# An antibody Fv against a winged helix-turn-helix domain

A tyrosine projects from a helix at the edge of a patch rich in leucine and methionine. This patch, with the neighboring loops and chain ends, formed the binding site on the target, a winged helix-turn-helix domain-containing protein from *Actinomadura madurae*. Every structure and binding effect described here was computed, and none was measured.

Target sequence: MDLTPTEYALLRYLMLNAGRVVTKEEILREVWKYAFSGETTVVETYVGYLRRKLDPLGTPLIVTRRGRGYQLRATE

Starting Fv: VH: EVQLVESGGGLVQPGGSLRLSCAASGFTFSSYWMHWVRQAPGKGLEWVARIDPDDGDTRYADSVKGRFTISADTSKNTAYLQMNSLRAEDTAVYYCAKSSLKTILTVISVWGQGTLVTVSS VL: DIQMTQSPSSLSASVGDRVTITCRASQDISYDVINLLAWYQQKPGKAPKLLIYWGKFRFSGVPSRFSGSGSGTDFTLTISSLQPEDFATYYCQQSKSSPLTFGQGTKVEIK

This is the structural model for those sequences.
């Protein structure tokens, strides 16, 4: 079972920007290509899907930076 | 805590059969691929087989195709390796291992302690 | 099959040394922007432990002195300051295609 196309697109974008905090607004623009306007929880929902699928346990790959966005944890 | 415990290793003559078991705990068994990886004494690691416990999909190394069968019993959270027509070159420690995802992005993340299989006259 | 070749096969080093191990795949093991390469550490009599996945990401609990780099076919594991518990054998492994294959291993010994 592969990631869905949207889940993969989100992961891919975060990986291309690893180490940098990416805002919810930037993610909506770059991953959903303006498919949503106004308030939405789609980014949070898909980050949740990715977290559930990205094992190993206890190592959050995707970090929430409250009030700022999301960050893929870089190894260095 | 994710835990994998192999059993069923032992001494067997060439041409014989042996079934290895891997008891899994600490995770949803059907959600991850399960692997067998072996290591001959003093040698490196060789991947043997994997199974998706949910749909029964399997993959095998060429060296064991037709002789070994990987299976899983989700009601017992246990993977198996049925080894038939054993040869001296099958002598190894056999590790059970768990993947992180059921996708091409998967990573073998957790290993059992291994069980020794010795094929000797 | 994708062959994985490690270099060196063994090395001797002292505590505190910087250690570099290389791994070459016989063909590109990337999937889009993700390198499908893992590094494992194995001590005698023990099972392997995952150190690095996707070429550069540390697994849970792995010390920051371990780092991975490289892309495509050429990959490197670096231990920035070798510790007594790091004397072990290290394996790279590709998951781009079946069968999954490992490098032959690099044994890191105390000098």

Binder residues are prefixed HC (heavy chain) or LC (light chain), and unprefixed residues belong to the target. Numbering runs sequentially along each chain and follows no antibody scheme.

In the starting model, CDR-H3 lay near Met1, Asp2, Lys53 and Leu54. CDR-L1 faced the helix bearing Tyr8, Arg12, Met15 and Leu16, while CDR-L2 reached from Leu11 and Met15 to Thr59, Leu61 and the C-terminus. This Fv was the first lead, and each design was made from the current lead and compared with it.

## 1. HC p.Leu101Phe

Modeling suggested that, upon HC p.Leu101Phe, the binder retained its affinity for the target. The CDR-H3 leucine had rested against Lys53 and Leu54, whereas the phenylalanine only grazed these residues, Met1 and Leu57. HC Lys102 also lost its backbone hydrogen bond to Met1. The ring apparently spread its contact more widely without fitting more closely, and the edit was not kept.

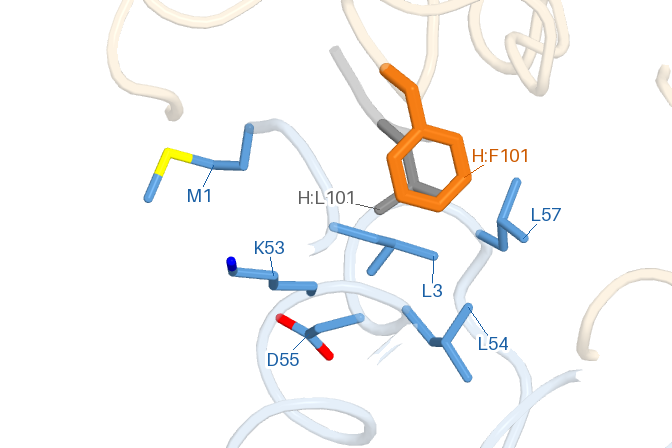
HC p.Leu101Phe near Met1, Lys53, Leu54 and Leu57, with the old side chain in gray, the new one in orange and target residues in blue. These views use one predicted model apiece and draw its polar contacts as dashes; the text follows the consensus of the predictions, so the two can differ.

## 2. LC p.Gly55Ala

The CDR-L2 edit LC p.Gly55Ala was predicted to leave binding as it was. Neither glycine nor alanine made lasting contact with the target, so the loop seemed to accommodate a methyl group without immediate benefit. The current lead stayed in place.

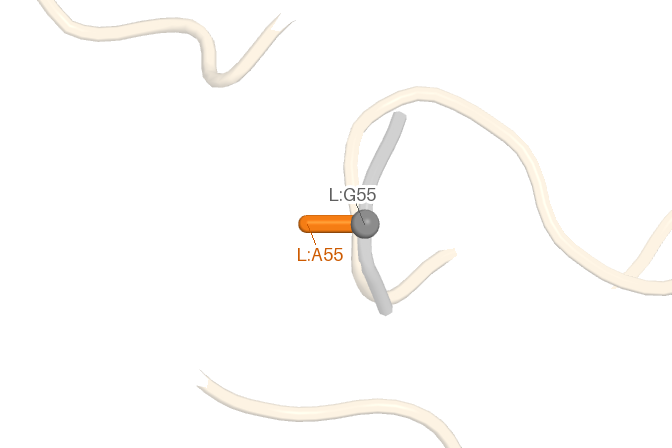
LC p.Gly55Ala, with no target residue close enough to be drawn.

## 3. LC p.Tyr53Trp and LC p.Ser60Ala

The computed outcome of LC p.Tyr53Trp with LC p.Ser60Ala was a complex of about the same stability. The framework tyrosine had only brushed Leu61, while the larger tryptophan lay against both Leu57 and Leu61. In CDR-L2, the alanine gave up the serine's hydrogen bonds to Thr59, instead bonding backbone to backbone with Leu57 and touching Gly58. HC Leu101 lost contact with Lys53. Gains and losses may have canceled, and neither edit was retained.

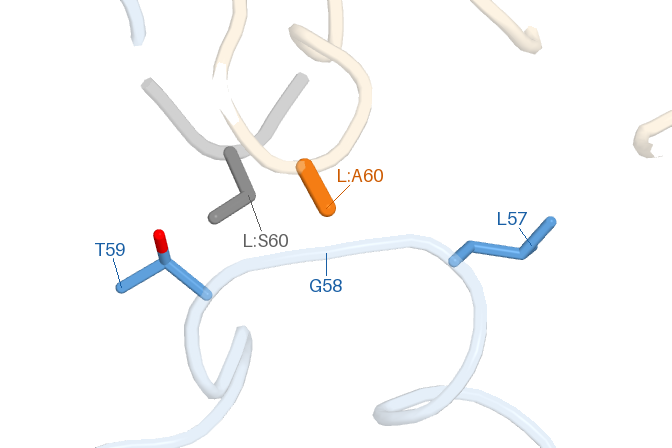
LC p.Ser60Ala beside Leu57, Gly58 and Thr59.

## 4. HC p.Leu101Asp and LC p.Ser60Tyr

Here HC p.Leu101Asp and LC p.Ser60Tyr were examined together. Predicted binding was greatly diminished, and both were discarded. No reliable pose emerged, so any explanation rests on the earlier contacts. Aspartate would bring a charge to where leucine had met Leu54 and Lys53, and tyrosine might crowd the loop around Thr59, where serine and alanine had both fitted. Either could have been responsible.

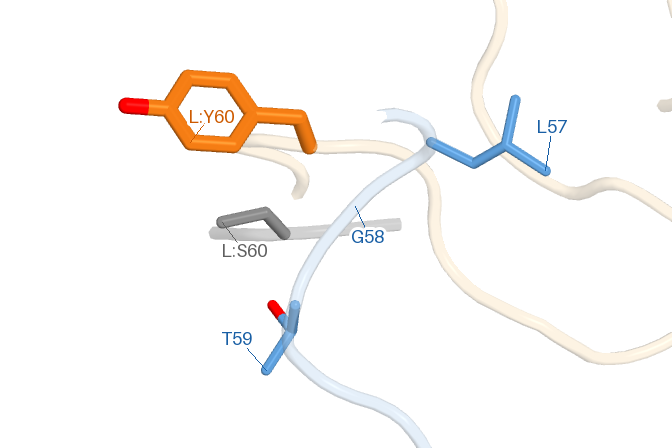
LC p.Ser60Tyr with Leu57, Gly58 and Thr59.

## 5. LC p.Val33Asp and LC p.Arg58Gln

Carrying LC p.Val33Asp and LC p.Arg58Gln, the binder was predicted to be severely impaired relative to the current lead. It could not be placed with confidence, and the pair was dropped. The CDR-L1 valine had sat against Arg12 and Leu16, a partly nonpolar setting that may suit a carboxylate poorly. The CDR-L2 arginine had formed a salt bridge with Glu76 and a hydrogen bond to the Thr75 backbone, and neutral glutamine could not reproduce the charge pairing.

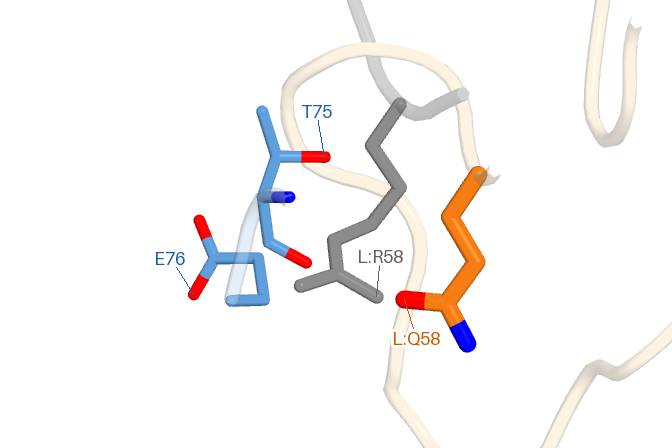
LC p.Arg58Gln near Thr75 and Glu76.

## 6. LC p.Arg58Lys and LC p.Ser60Asp

Modeling suggested that, upon LC p.Arg58Lys and LC p.Ser60Asp, the binder lost affinity. Its placement was uncertain, and the current lead was retained. Lysine preserved the positive charge facing Glu76 but lacked the broad hydrogen-bonding group that arginine had offered Thr75. Aspartate introduced a charge where serine had approached Thr59 closely, possibly at a cost in desolvation. The two effects could not be separated.

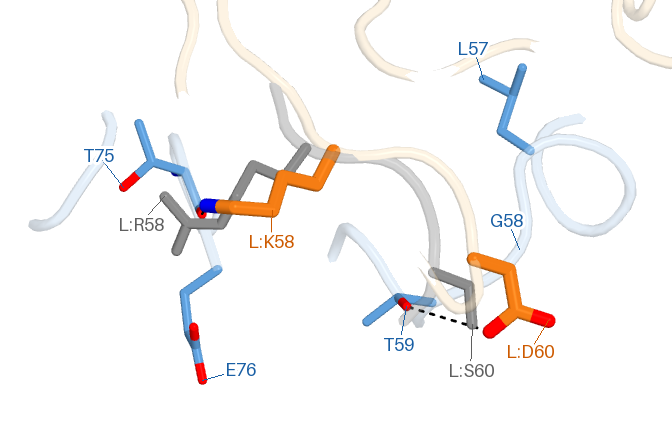
LC p.Arg58Lys and LC p.Ser60Asp, with Leu57 to Thr59, Thr75 and Glu76.

## 7. LC p.Asp32Gln and LC p.Ile34Lys

The CDR-L1 edits LC p.Asp32Gln and LC p.Ile34Lys were predicted to weaken binding sharply. They gave no dependable pose and were not kept. The aspartate had hydrogen-bonded to Tyr8 and formed a salt bridge with Arg12, while the isoleucine had covered Met15. The pair thus removed a complementary charge and put a positive one at a hydrophobic contact near Arg12, and either change might explain the loss.

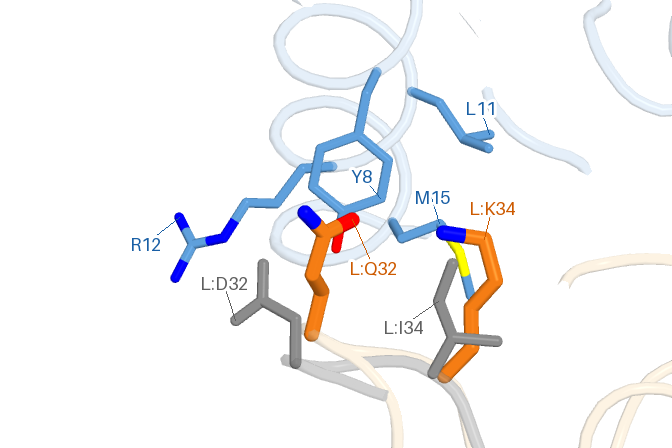
LC p.Asp32Gln and LC p.Ile34Lys laid onto the earlier design's pose, with Tyr8, Leu11, Arg12 and Met15.

## 8. HC p.Thr103Ser and LC p.Gly55Ala

The computed outcome of HC p.Thr103Ser with LC p.Gly55Ala was a more stable complex, and this design became the current lead. The CDR-H3 serine touched Asp2 more lightly than threonine had, and the alanine again made no lasting contact. Elsewhere, LC Lys56 and LC Gly68 gained backbone hydrogen bonds to Thr75, LC Phe57 reached Arg73, and HC Leu101 left Lys53. The benefit may therefore have come from a small resettling of the interface. The alanine alone had been neutral in design 2, but the serine was never tested alone, so the gain belonged to the pair.

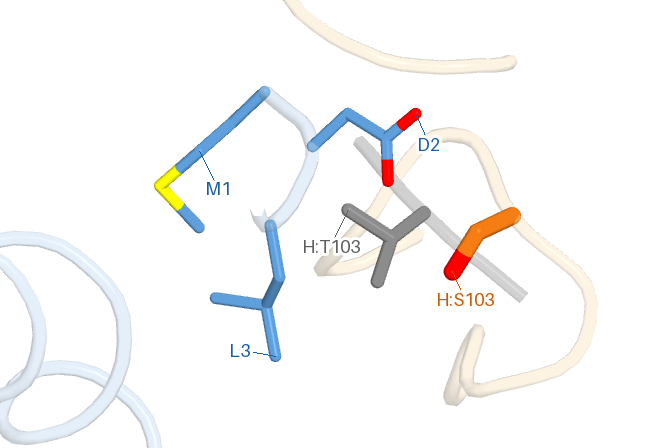
HC p.Thr103Ser beside Met1, Asp2 and Leu3.

## 9. HC p.Ser100Asn and LC p.Phe59Tyr

Here HC p.Ser100Asn and LC p.Phe59Tyr were examined. Predicted binding was essentially unaffected, and the current lead stood. The CDR-H3 serine and CDR-L2 phenylalanine had both leaned on Leu57. The asparagine instead skimmed Met1, Lys53 and Leu54, and the tyrosine kept only a faint contact with Leu57. LC Trp54 gained contact with Leu54, perhaps offsetting the looser fit around Leu57.

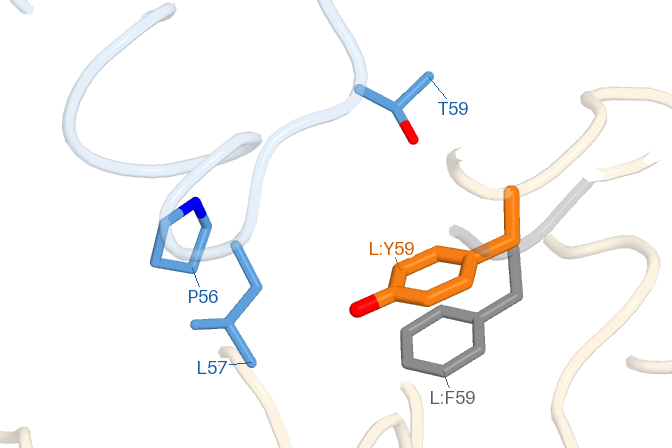
LC p.Phe59Tyr near Pro56, Leu57 and Thr59.

## 10. LC p.Tyr53Lys

Carrying LC p.Tyr53Lys, the binder was greatly impaired in predicted binding. No convincing pose was found, and the edit was rejected. In the current lead, this framework tyrosine lay against Leu57. Since tryptophan had been tolerated in design 3, the position probably needed a broad, uncharged surface to cover the leucine, which a flexible, charged lysine could not supply.

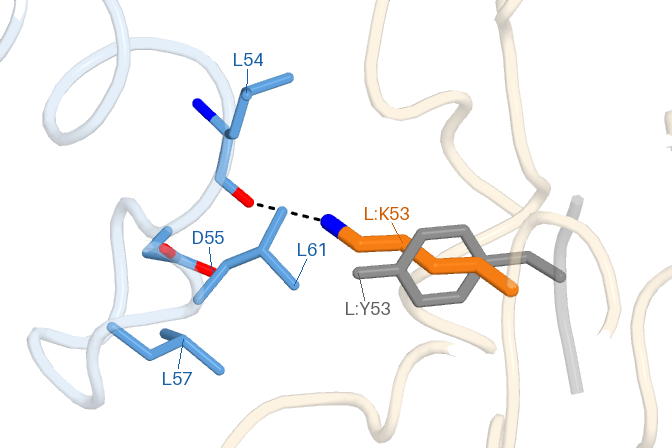
LC p.Tyr53Lys with Leu54, Asp55, Leu57 and Leu61.

## 11. HC p.Tyr32His and LC p.Asp32Glu

Modeling suggested that, upon HC p.Tyr32His and LC p.Asp32Glu, the binder lost much of its affinity. Its position on the target was unresolved, and neither edit was kept. The CDR-H1 tyrosine had made only glancing contact with Met1, whereas the CDR-L1 aspartate had engaged both Tyr8 and Arg12. The aspartate seemed to have more to lose, although this design alone could not assign the cause.

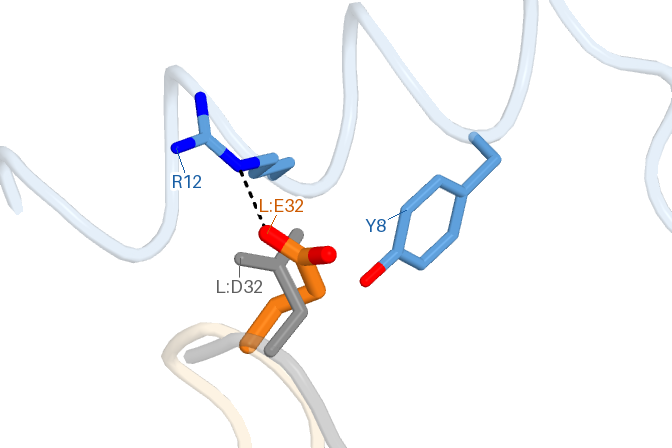
LC p.Asp32Glu facing Tyr8 and Arg12.

## 12. LC p.Asp32Glu

On its own, the CDR-L1 edit LC p.Asp32Glu was predicted to weaken binding severely. It again yielded no trustworthy pose and was discarded. Glutamate kept the negative charge but added a methylene group, which suggested that bonding to both Tyr8 and Arg12 required a carboxylate at the shorter reach of aspartate. This edit was sufficient to account for the loss in design 11, and the reading also fitted design 7, where glutamine was both longer and neutral.

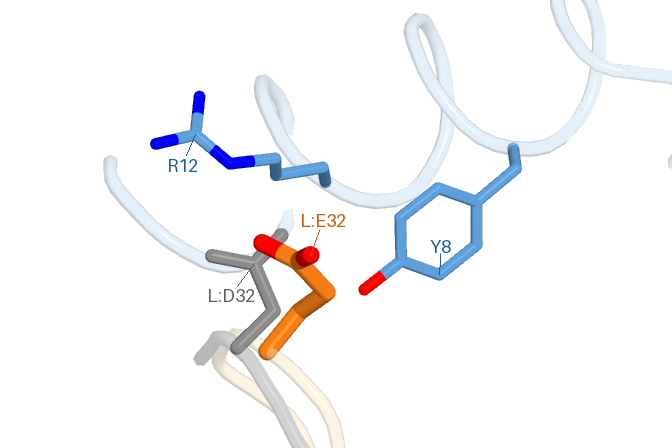
LC p.Asp32Glu as a single edit, with Tyr8 and Arg12.

## 13. LC p.Phe59Ala

The computed outcome of LC p.Phe59Ala was a stabilized complex, which became the current lead. Where phenylalanine had pressed against Leu57, alanine only brushed Leu57 and Gly58. HC Ser103 gained a hydrogen bond to Asp2, and LC Lys56 and LC Phe57 settled against Thr75. In exchange, LC Lys56 lost its backbone hydrogen bonds to Thr75 and LC Phe57 left Arg73. Removing the ring may have let the surrounding loops seat more comfortably, a freedom that the equally bulky tyrosine of design 9 would not have offered.

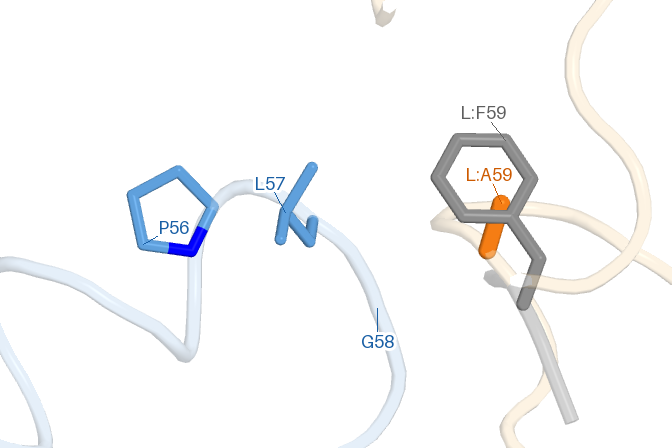
LC p.Phe59Ala beside Pro56, Leu57 and Gly58.

## 14. HC p.Leu105Lys and LC p.Tyr53Pro

Here HC p.Leu105Lys and LC p.Tyr53Pro were examined. Predicted binding was greatly diminished, and the pair was not retained. The CDR-H3 leucine had rested on Tyr8, but lysine found no stable partner. Proline met Gly58 and Thr59 in place of the tyrosine's contact with Leu57.

The whole binder shifted. HC Lys98 formed a salt bridge and HC Ser109 a hydrogen bond with Asp55, while HC Ser100 moved from Leu57 to Gly58, and HC Tyr32 and HC Lys102 lost their hold on Met1. The new polar contacts apparently did not compensate for the lost hydrophobic ones.

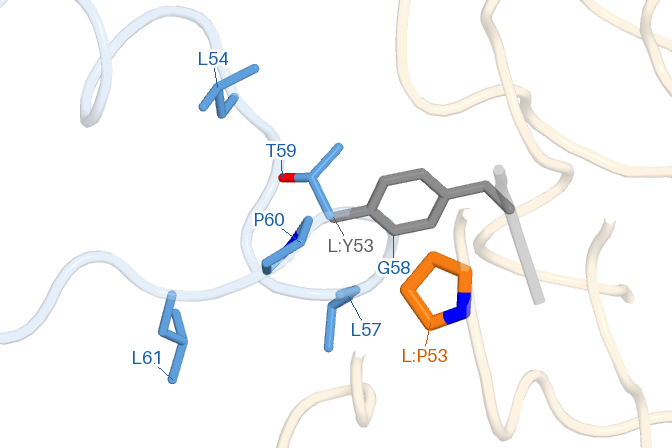
LC p.Tyr53Pro with Leu54 and Leu57 to Leu61.

## 15. LC p.Trp54Ile and LC p.Ala59Gln

Carrying LC p.Trp54Ile and LC p.Ala59Gln, the binder was predicted to bind far less well than the current lead. The model could not settle on a pose, and both edits were dropped. The CDR-L2 tryptophan had covered Leu11, and isoleucine, although hydrophobic, may have been too short to replace it. Glutamine added bulk and polarity where alanine had sat lightly beside Leu57 and Gly58. Their separate contributions remained unknown.

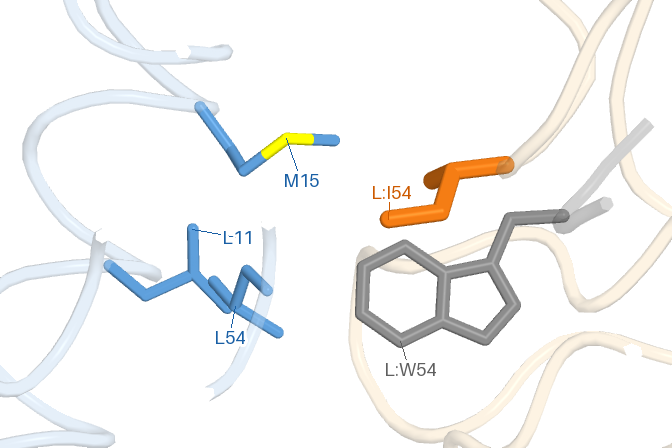
LC p.Trp54Ile near Leu11, Met15 and Leu54.

## 16. HC p.Ser100Asn

Modeling suggested that, upon HC p.Ser100Asn, the binder gained affinity, and this design became the current lead. Asparagine lay against Leu57 just as serine had, so the contacts did not explain the gain. The same edit had brought no net benefit in design 9, alongside LC Tyr59. Its value may have depended on the residue at LC position 59, which bordered the same target leucine and was now alanine.

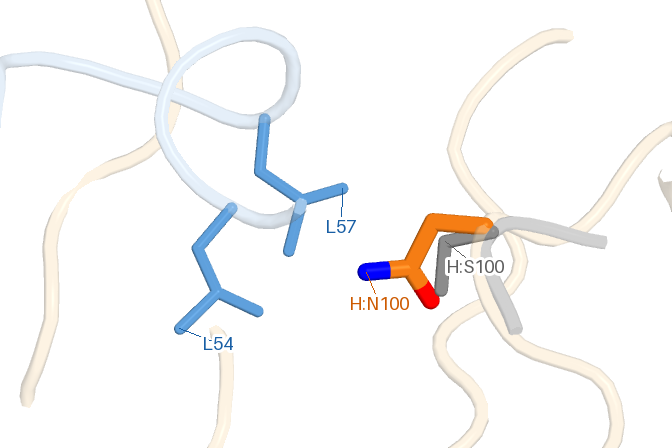
HC p.Ser100Asn beside Leu54 and Leu57.

## 17. HC p.Ser109Thr

The CDR-H3 edit HC p.Ser109Thr was predicted to weaken binding and was not kept. Both residues made only marginal contact with Leu57. Farther away, LC Lys56 and LC Phe57 lost their close fit against Thr75, regaining the backbone hydrogen bonds and the Arg73 contact, respectively, that had disappeared in design 13. The added methyl group may have nudged the binder toward that earlier arrangement, but the local contacts gave no clear cause.

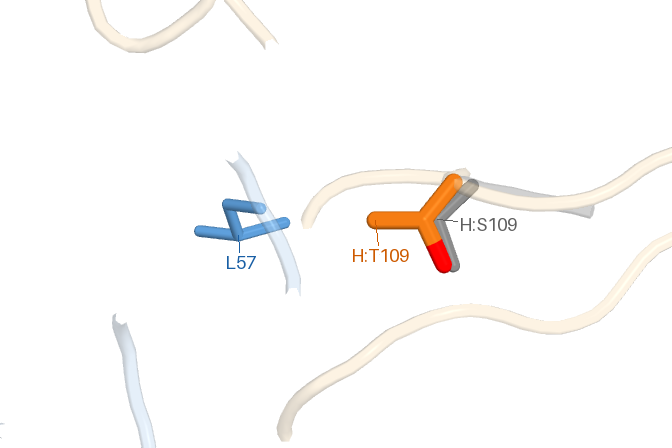
HC p.Ser109Thr near Leu57.

## The best design and what the target favors

Design 16 was the best overall. It carried HC p.Ser100Asn, HC p.Thr103Ser, LC p.Gly55Ala and LC p.Phe59Ala. Its predicted binding was far better than that of the starting Fv, although the interface was modeled with only moderate confidence.

Final Fv: VH: EVQLVESGGGLVQPGGSLRLSCAASGFTFSSYWMHWVRQAPGKGLEWVARIDPDDGDTRYADSVKGRFTISADTSKNTAYLQMNSLRAEDTAVYYCAKSNLKSILTVISVWGQGTLVTVSS VL: DIQMTQSPSSLSASVGDRVTITCRASQDISYDVINLLAWYQQKPGKAPKLLIYWAKFRASGVPSRFSGSGSGTDFTLTISSLQPEDFATYYCQQSKSSPLTFGQGTKVEIK

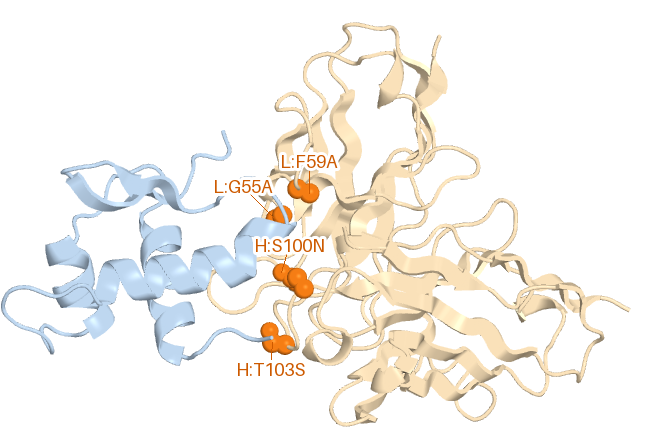
The whole final complex, with the target in pale blue, the binder in pale orange and the side chains that differ from the start as orange spheres.

The predictions favored a precisely placed charge beside broad hydrophobic coverage. The clearest requirements, each supported by a single edit, were aspartate at LC position 32, pairing with Tyr8 and Arg12, and a large uncharged residue such as tyrosine at LC position 53, over Leu57. The modeled patch was also covered by LC Val33 and LC Ile34 around Met15 and Leu16, LC Trp54 on Leu11 and Leu54, LC Phe57 among Met15, Leu61, Leu72 and Thr75, and HC Leu105 on Tyr8. Evidence for these positions came only from contacts or paired edits.

At the margins, the predictions favored compact side chains: alanine at LC position 59, serine over threonine at HC position 109, and HC Ser103 near Asp2, adopted together with LC Ala55. HC Asn100 against Leu57 was favored in that setting, while backbone hydrogen bonds from HC Ser31 and HC Lys102 to Met1, and from LC Ser60 to Leu57, held the edges. The predictions argued against lengthening LC Asp32 and against putting charges on the hydrophobic patch. Less certainly, they also disfavored shrinking the aromatic residues over that patch, replacing LC Arg58, or placing a bulky or charged residue at LC position 60.